The binder covered a face of Ribonuclease VapC, from Bacteria, made of helices and the loops between them, with greasy and aromatic side chains set among charged ones. VapC proteins are the toxin half of bacterial toxin-antitoxin pairs. The binder was a nanobody, and both chains are numbered sequentially from their first residue.

Target sequence: MLRAVIDTHALIWYLYGDSRLSLTARNFIEQVAEAGDQLAVSAITLAEMVYLGERERINPQTLERLIAEMASESTLLVEIPLNVAAVLTLKDVPRDIVPELPDRIITATAVSLKLPIITRDRKIQASAISVIW
Starting binder sequence: QVQLQESGGGLVQPGGSLRLSCAASGLVLSFFVASWYRQAPGKERELVATTSSSGSSTQYADSVKGRFTISRDNAKNTVSLQMNSLKPEDTAVYYCNLDSDGLELGLDYWGQGTQVTVSS

Co-folded model of the target and the binder:
Amino acid sequence: MLRAVIDTHALIWYLYGDSRLSLTARNFIEQVAEAGDQLAVSAITLAEMVYLGERERINPQTLERLIAEMASESTLLVEIPLNVAAVLTLKDVPRDIVPELPDRIITATAVSLKLPIITRDRKIQASAISVIW
Amino acid sequence: QVQLQESGGGLVQPGGSLRLSCAASGLVLSFFVASWYRQAPGKERELVATTSSSGSSTQYADSVKGRFTISRDNAKNTVSLQMNSLKPEDTAVYYCNLDSDGLELGLDYWGQGTQVTVSS
């Protein structure tokens, strides 16, 4: 059962144990894993990891490792492709609140799925979505 | 919070065997290079064994080659060190280490250590 959409930085911080992931977000993710439920990872997050690896901001193998994790049986993380429903939902995510297109797409995916978003930016108040942080 | 908990240490006779285990929480093990280090009293901490994030590559200190085997179970978030043919010079505190090699992300993490004593 999908419980939330995780944004790119929160996902990376979770994978690497980085303390910038809030305790609230970490506890929620651990509860989802313990329940055998899942988190949605937008395909845009995967594209961002390609970009971050090319710029040497993260280990370029991070994406390969994530893909292997998502292919495992009983995985916590499930890829969600960018589809028409998410694209049409962009107009419910105002650009003046979420100016970067990748972040808008991830947020719109959460709105389209009627799921909360795990993100550090608590000022992101999409009209039909809650933030976990 | 990241926690590494070593276990499996103890007192053993020369020629004996021990299996150390390191349980990690607060991170995803497959994103880390895993190593065991040891430190004997009055000596510097030294690398014993290391295994790549997938477990496909391993390296060992010359002093333990053929006797020790590092392994990992990424699904259980655990790293192990099988120590056979133990010698008194293997007496040390053994530490689990996880290194993210994540460039601007992640850190290396250390456990508190487990004592291995090989009686002479």

On the target, one helix offered I12, Y14, L15 and Y16, running into a loop with G17 and D18. Alongside lay the loop E56 to N59 and a helix carrying T62, R65, L66 and E69. In the starting model, the binder's CDR1 reached Y14 to Y16 and the T62 to E69 helix, with F31 lying across L15, Y16, T62, R65 and L66. CDR2 contributed S53, hydrogen-bonded to R65. CDR3 covered the E56 to N59 loop, and its D101 formed a salt bridge with R65.

Structures and verdicts alike were computed from modelled complexes; nothing here was measured, and whether any of these designs binds is unknown.

## Candidate 1: F32->H/L105->I

The first candidate paired a CDR1 substitution with one in CDR3. Binder F32 lay against target Y16, while L105 sat against I12 and I58.

In terms of binding, F32->H/L105->I was predicted to be an improvement over the starting design, and it became the current lead. H32 kept its contact with Y16 and added a side-chain hydrogen bond to that residue's backbone. I105 held I12 and I58 and also reached Y16 and D18. The likely reason is that histidine brought polarity while keeping an aromatic ring, though the pair was not separated.

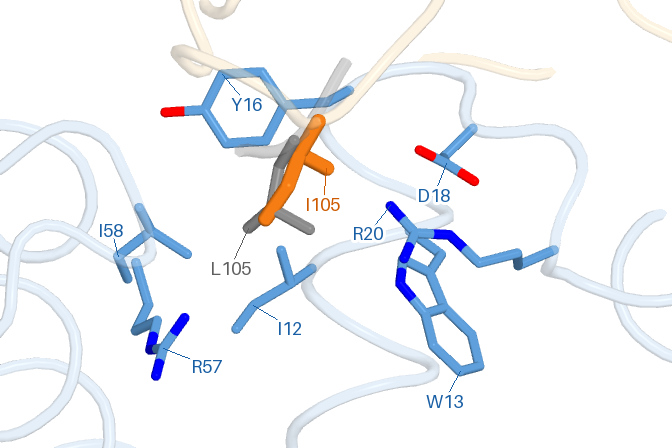
L105->I in CDR3, with the old side chain gray, the new one orange and target residues including I12, Y16, D18 and I58 in blue. Only one of the repeated predictions is pictured each time, with dashes for its possible hydrogen bonds; only those that persist from model to model count as bonds in the text.

## Candidate 2: L27->V/D101->N

L27, in CDR1, rested on target G17. D101, in CDR3, made a backbone hydrogen bond to N59 and a salt bridge with R65.

Quick pass on L27->V/D101->N: it seemed to hurt binding, and by a large margin in the prediction. The current lead stayed. The model settled on no reliable pose, so there were no new contacts to read. Asparagine has no charge to offer R65, which may account for much of the loss, but the contribution of L27->V is unknown.

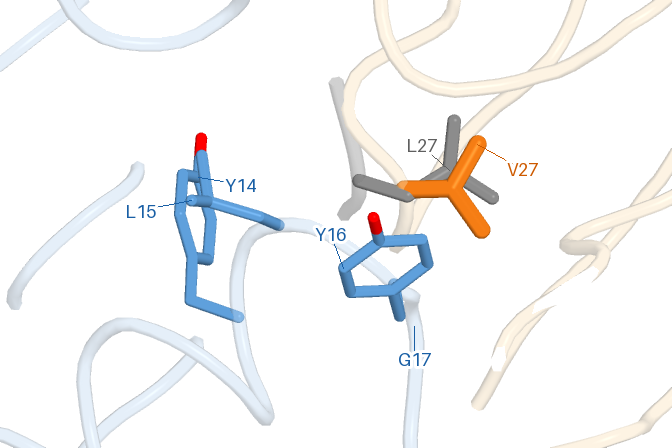
L27->V in CDR1, drawn with target residues Y14, L15, Y16 and G17.

## Candidate 3: I105->R/G106->D

Both substitutions fell in CDR3. I105 was seated among I12, Y16, D18 and I58, and G106 gave a backbone hydrogen bond to D18.

The I105->R/G106->D variant was predicted to show much weaker binding than the current lead, which was kept. R105 formed a salt bridge with D18 but came near the like-charged R20, and D106 lost the hydrogen bond to D18 without finding a steady partner. The probable cost was a charged side chain replacing a greasy one beside I12 and I58, although G106->D may have contributed.

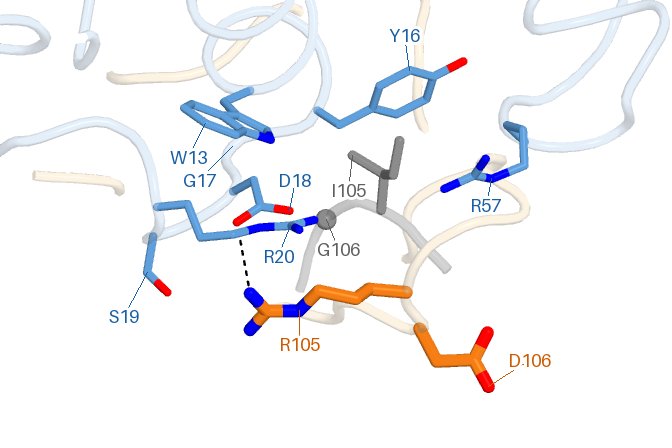
I105->R and G106->D in CDR3, near target residues W13, Y16, D18, R20 and R57.

## Candidate 4: S30->P/E104->T

S30, in CDR1, hydrogen-bonded to target E69. E104, in CDR3, had only a marginal contact with R20.

S30->P/E104->T in the binder, when compared with the current lead, was predicted to produce far looser binding. It was not carried forward. No dependable pose emerged, so the new contacts are unknown. Proline's side chain cannot hydrogen-bond to E69 as serine's did, a plausible part of the loss; the share due to E104->T is unresolved.

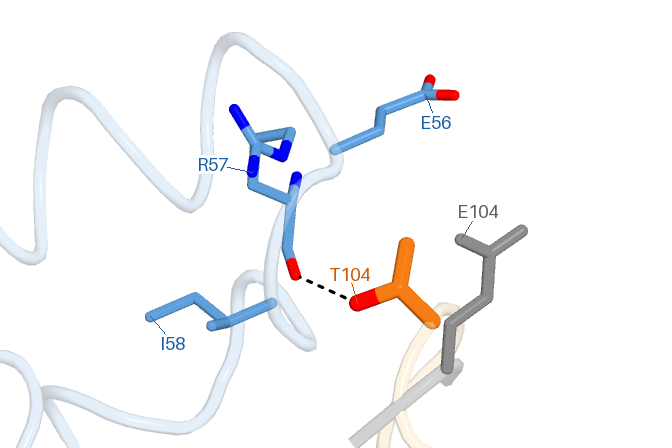
E104->T in CDR3, shown with target residues E56, R57 and I58.

## Candidate 5: L107->G

This was a single substitution late in CDR3. L107 made only slight contact with Y16, G17 and S19.

L107->G yielded a binder that, compared to the current lead, was predicted to grip the target more firmly, and it became the new lead. G107 still skimmed Y16 and G17, while binder S100 gained a contact with Y16. One inference is that little was lost because the leucine had been doing little; the contacts do not fully explain the gain.

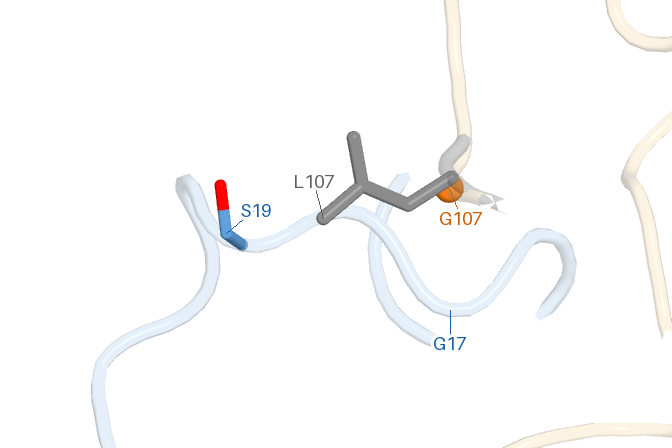
L107->G in CDR3, beside target residues G17 and S19.

## Candidate 6: F31->P/S53->T

F31, in CDR1, lay against L15, Y16, T62, R65 and L66, the broadest greasy contact in the interface. S53, in CDR2, hydrogen-bonded to R65.

The effect of F31->P/S53->T on predicted binding, judged against the current lead, was a large reduction, and the lead was unchanged. The pose could not be trusted, so no replacement contacts can be described. Proline is smaller than phenylalanine and has no aromatic ring, which probably left that surface poorly filled. The effect of S53->T was not isolated.

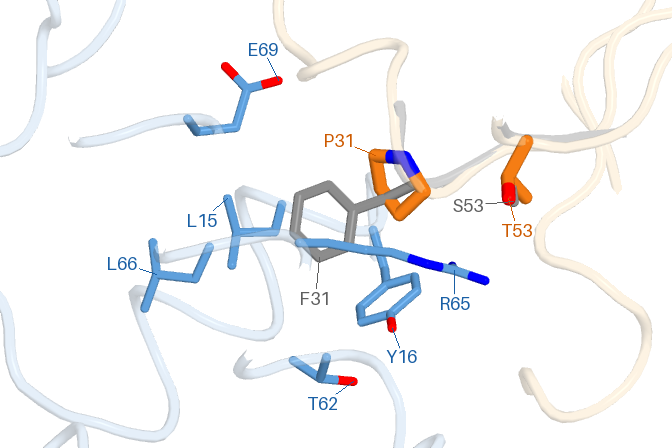
F31->P and S53->T laid onto the earlier design's pose, near target residues L15, Y16, T62, R65, L66 and E69.

## Candidate 7: S53->Y

Here the CDR2 position was changed alone. S53 still made its hydrogen bond to R65.

In terms of binding, S53->Y was predicted to be neither a gain nor a loss relative to the current lead, which stayed in place. Y53 lay against R65 instead of hydrogen-bonding to it, and binder Q1 picked up a contact with L23. The larger aromatic surface plausibly made up for the missing hydrogen bond.

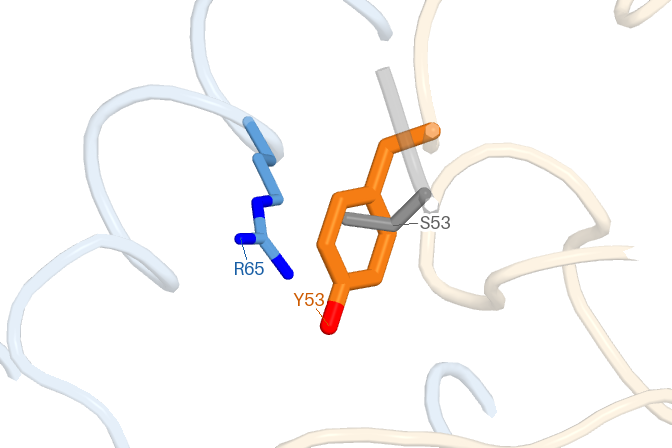
S53->Y in CDR2, facing target residue R65.

## Candidate 8: F31->R/S53->W

The same two positions were changed together again. F31 still covered L15, Y16, T62, R65 and L66, and S53 still hydrogen-bonded to R65.

Quick pass on F31->R/S53->W: it seemed to hurt binding, with a large loss predicted, and the current lead was retained. Again no pose was reliable enough to give new contacts. A positive charge in place of an aromatic ring, in a spot that includes the positive R65, is the likely problem. What S53->W did by itself cannot be told.

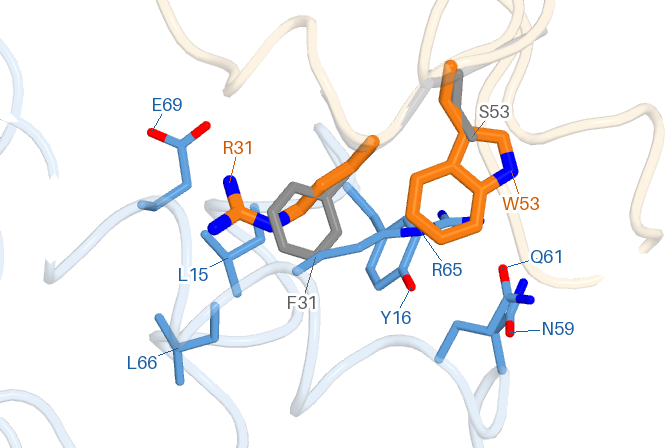
F31->R and S53->W laid onto the earlier design's pose, with target residues including L15, Y16, R65, L66 and E69.

## Candidate 9: H32->F/G106->N

One substitution restored the starting residue at 32; the other changed CDR3. H32 touched Y16 and hydrogen-bonded to its backbone, and G106 gave a backbone hydrogen bond to D18.

The H32->F/G106->N variant was expected to show weaker binding than the current lead, so it was set aside. F32 kept the contact with Y16 but not the hydrogen bond, while N106 preserved its backbone bond to D18. Binder V28 also lost its backbone pairing with L15, and E104 gained a salt bridge with R57 that did not rescue the result. Losing histidine's polarity is a likely contributor, though G106->N was not tested alone.

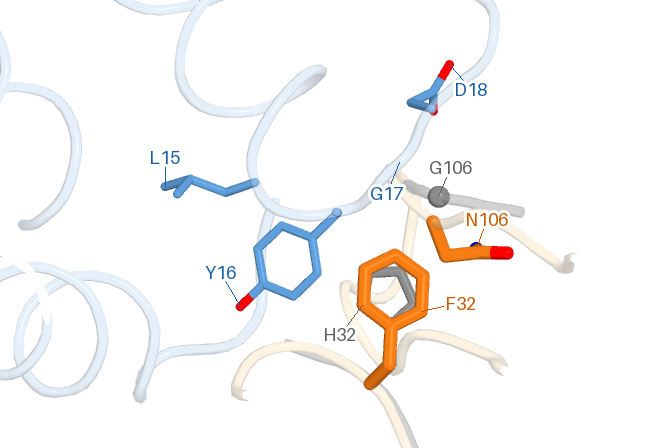
H32->F and G106->N, with target residues L15, Y16, G17 and D18.

## Candidate 10: S53->R/S100->R

This candidate placed an arginine in CDR2 and another in CDR3. S53 hydrogen-bonded to R65, and S100 lay against Y16.

S53->R/S100->R in the binder, when compared with the current lead, was predicted to produce much looser binding, and it went no further. R53 sat against R65, like charge to like charge, while R100 left Y16 and only brushed D18. H32 lost its hydrogen bond to the Y16 backbone, and I105 lost I58. Repulsion at R65 probably contributed, but the two arginines were not separated.

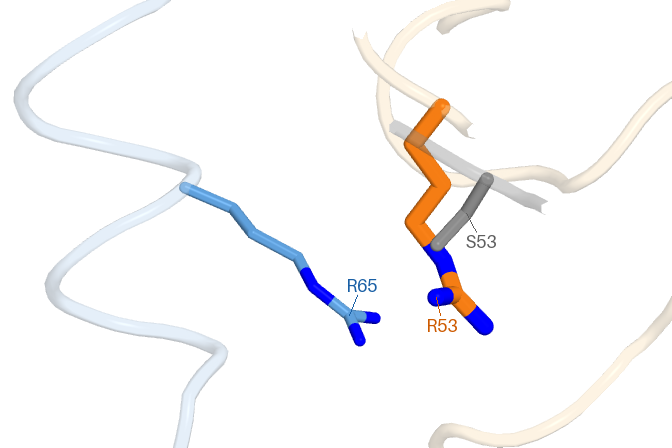
S53->R in CDR2, close to target residue R65.

## Candidate 11: H32->P/G107->R

H32, in CDR1, supplied both contact with Y16 and a hydrogen bond to its backbone. G107, in CDR3, made only light contact with Y16 and G17.

H32->P/G107->R yielded a binder that, compared to the current lead, was predicted to grip the target far less firmly. The lead did not change. No trustworthy pose was available for either new residue. Proline offers neither an aromatic ring nor a polar side-chain group, which may explain part of the drop; the effect of an arginine at 107 remains open.

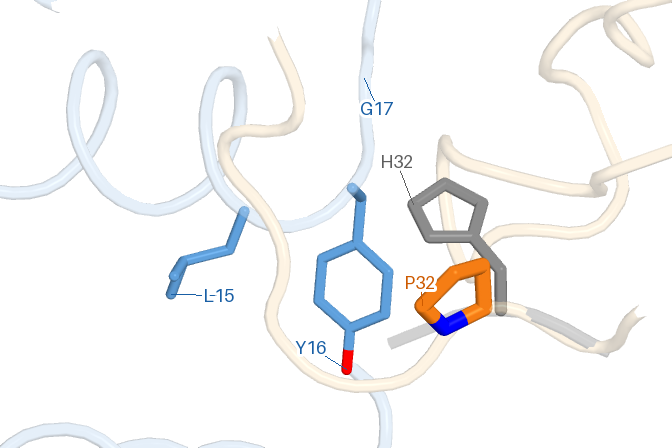
H32->P laid onto the earlier design's pose, near target residues L15, Y16 and G17.

## Candidate 12: D99->K/G102->D

Both positions were in CDR3. D99 had no steady contact with the target, and G102 only skimmed Y16 and N59.

The effect of D99->K/G102->D on predicted binding, judged against the current lead, was an improvement, and the pair was carried forward. D102 settled against Y16 and made a side-chain hydrogen bond to the backbone of N59; K99 still touched nothing steadily. Some contacts went the other way, with S100 leaving Y16 and L103 leaving I58 and N59. The polar reach of D102 is the visible gain, though a role for D99->K cannot be excluded.

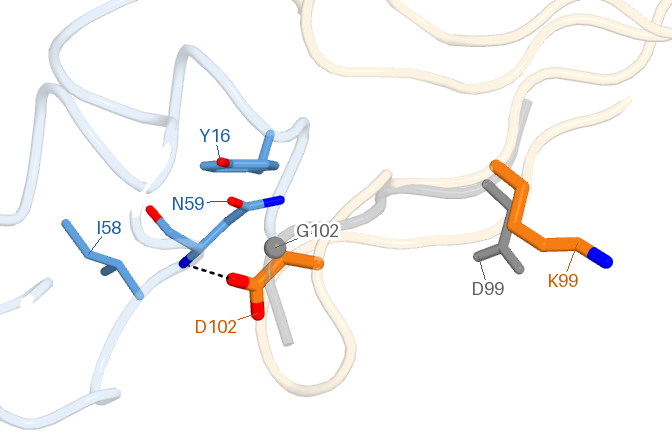
G102->D and D99->K in CDR3, with target residues Y16, I58 and N59.

## Candidate 13: G26->F/V28->I

These two substitutions sat at the start of CDR1. Binder G26 made backbone hydrogen bonds to target R26 and E30. V28 lay against Y14, L15 and E69 and paired backbone to backbone with L15.

In terms of binding, G26->F/V28->I was predicted to be a large step backward from the current lead, which remained. I28 reproduced every contact of V28. F26 touched R26 and E30 but kept only the backbone bond to R26, and Q1 lost its own to N27. Bulk at position 26 is the likelier fault, yet these changes look modest for so large a drop.

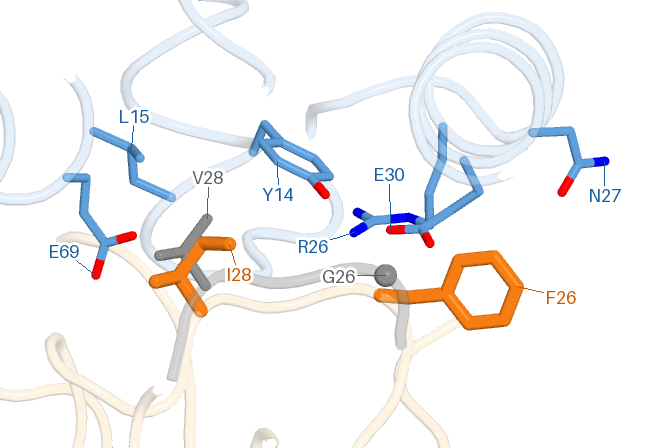
G26->F and V28->I in CDR1, near target residues Y14, L15, R26, N27, E30 and E69.

## Candidate 14: L27->E/S30->Q

Both substitutions were in CDR1. L27 rested on G17, and S30 hydrogen-bonded to E69.

Quick pass on L27->E/S30->Q: it seemed to hurt binding, with a large predicted loss, and the current lead held. The modelled pose was too uncertain to assign new contacts. Glutamate replaced a greasy side chain with a charged one at 27, a possible cause, but nothing here separates it from S30->Q.

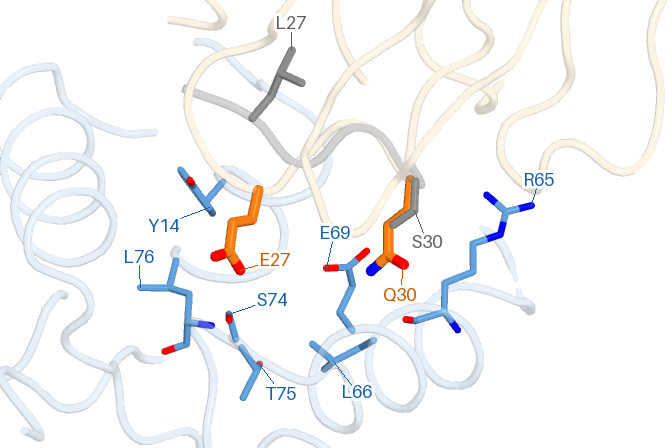
L27->E and S30->Q laid onto the earlier design's pose, with target residues including Y14, R65, L66 and E69.

## Candidate 15: F31->W/E104->R

F31 kept its broad contact with L15, Y16, T62, R65 and L66. E104, in CDR3, lay only loosely near D18 and R20.

The F31->W/E104->R variant was predicted to show much weaker binding than the current lead, and it was dropped. W31 held all of the phenylalanine's contacts and added a hydrogen bond to E69. R104, however, lay against the like-charged R57, V28 lost its backbone pairing with L15, and S53 lost R65. Charge repulsion at R57 may have contributed, but the larger ring at 31 could also have disturbed its neighbors.

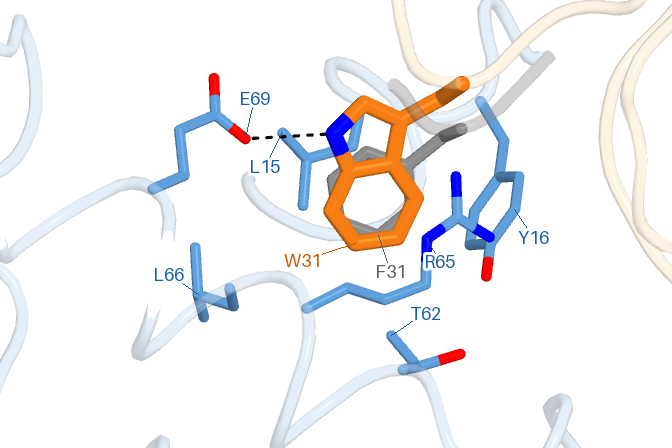
F31->W in CDR1, among target residues L15, Y16, T62, R65, L66 and E69.

## Candidate 16: S30->R/E104->Q

S30, in CDR1, still hydrogen-bonded to E69, and E104, in CDR3, still had only slight contact with D18 and R20.

S30->R/E104->Q in the binder, when compared with the current lead, was predicted to produce tighter binding, and it became the new lead. R30 formed a salt bridge with E69 and lay along R65 and A68. Q104 made a side-chain hydrogen bond to the backbone of E56. Opposite charges meeting at E69 offer a sensible reason, with the glutamine's share unresolved.

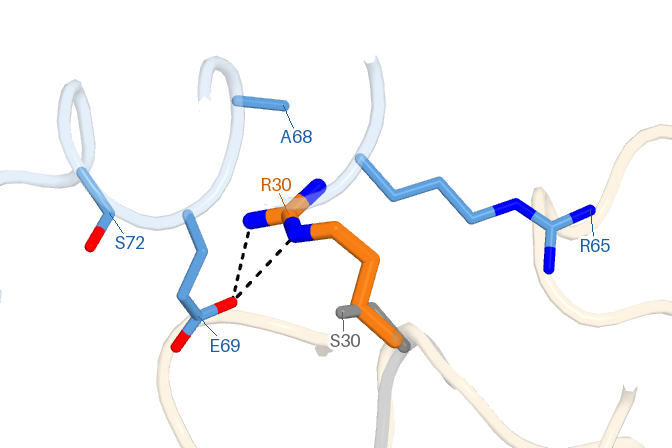
S30->R in CDR1, with target residues R65, A68, E69 and S72.

## Candidate 17: D101->Y/G107->L

Both substitutions were in CDR3, and the second restored the starting leucine at 107. D101 held its backbone hydrogen bond to N59 and its salt bridge with R65, while G107 touched Y16 and G17 lightly.

D101->Y/G107->L yielded a binder that, compared to the current lead, was predicted to grip the target less firmly, so the lead was kept. Y101 lay against N59, Q61 and R65 and hydrogen-bonded to Q61 and R65, but the salt bridge and the backbone bond to N59 were gone. L107 again made only slight contact. Loss of the negative charge facing R65 probably mattered, though the leucine may have added to the cost.

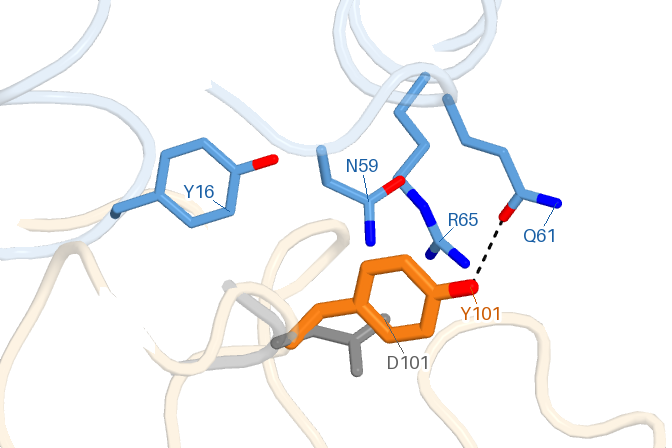
D101->Y in CDR3, near target residues Y16, N59, Q61 and R65.

## The final lead and what this target wants

The overall best was the lead set by S30->R/E104->Q, which also carried F32->H, L105->I, L107->G, D99->K and G102->D. It was predicted to bind far better than the starting design.

Final binder sequence: QVQLQESGGGLVQPGGSLRLSCAASGLVLRFHVASWYRQAPGKERELVATTSSSGSSTQYADSVKGRFTISRDNAKNTVSLQMNSLKPEDTAVYYCNLKSDDLQIGGDYWGQGTQVTVSS

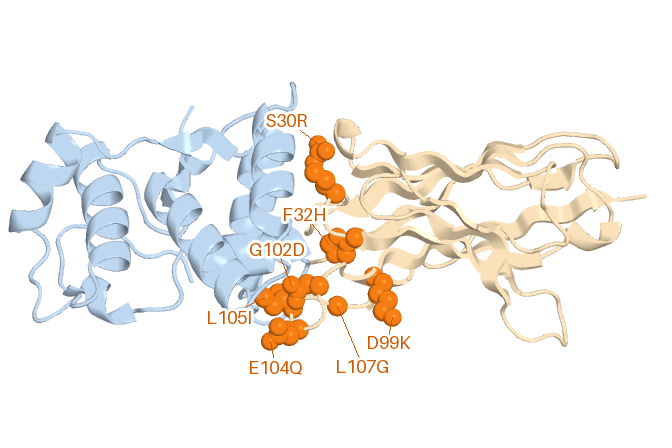
The whole final complex, with the target pale blue, the binder pale orange and the side chains that differ from the start shown as orange spheres.

The predictions favor a greasy and aromatic core edged with well-matched polar groups. Phenylalanine at 31 should stay: proline, arginine and tryptophan there all came in losing pairs, even though tryptophan kept the contacts. Histidine at 32 appeared to suit Y16 better than phenylalanine or proline, and isoleucine at 105 fits beside I12 and I58, where arginine fared badly in a paired change.

Charge needs matching. Aspartate at 101 answers R65, and both its replacements coincided with losses. Arginine at 30 answers E69, while a second arginine at 53 or 104 would face R65 or R57. Position 53 looks more tolerant of an uncharged side chain, since serine and tyrosine were predicted to be equivalent. Aspartate at 102 and glutamine at 104 are favored for their hydrogen bonds to the loop backbone at N59 and E56.

Small residues have their place too. Glycine at 107 was favored over leucine when tested alone, and glycine at 26 and 106 is the cautious choice. Leucine at 27 and valine at 28 are also best left alone for now, because their substitutions were tried only in losing pairs. Most of these lessons rest on paired changes, so single substitutions at 27, 31, 101 and 104 would teach the most next.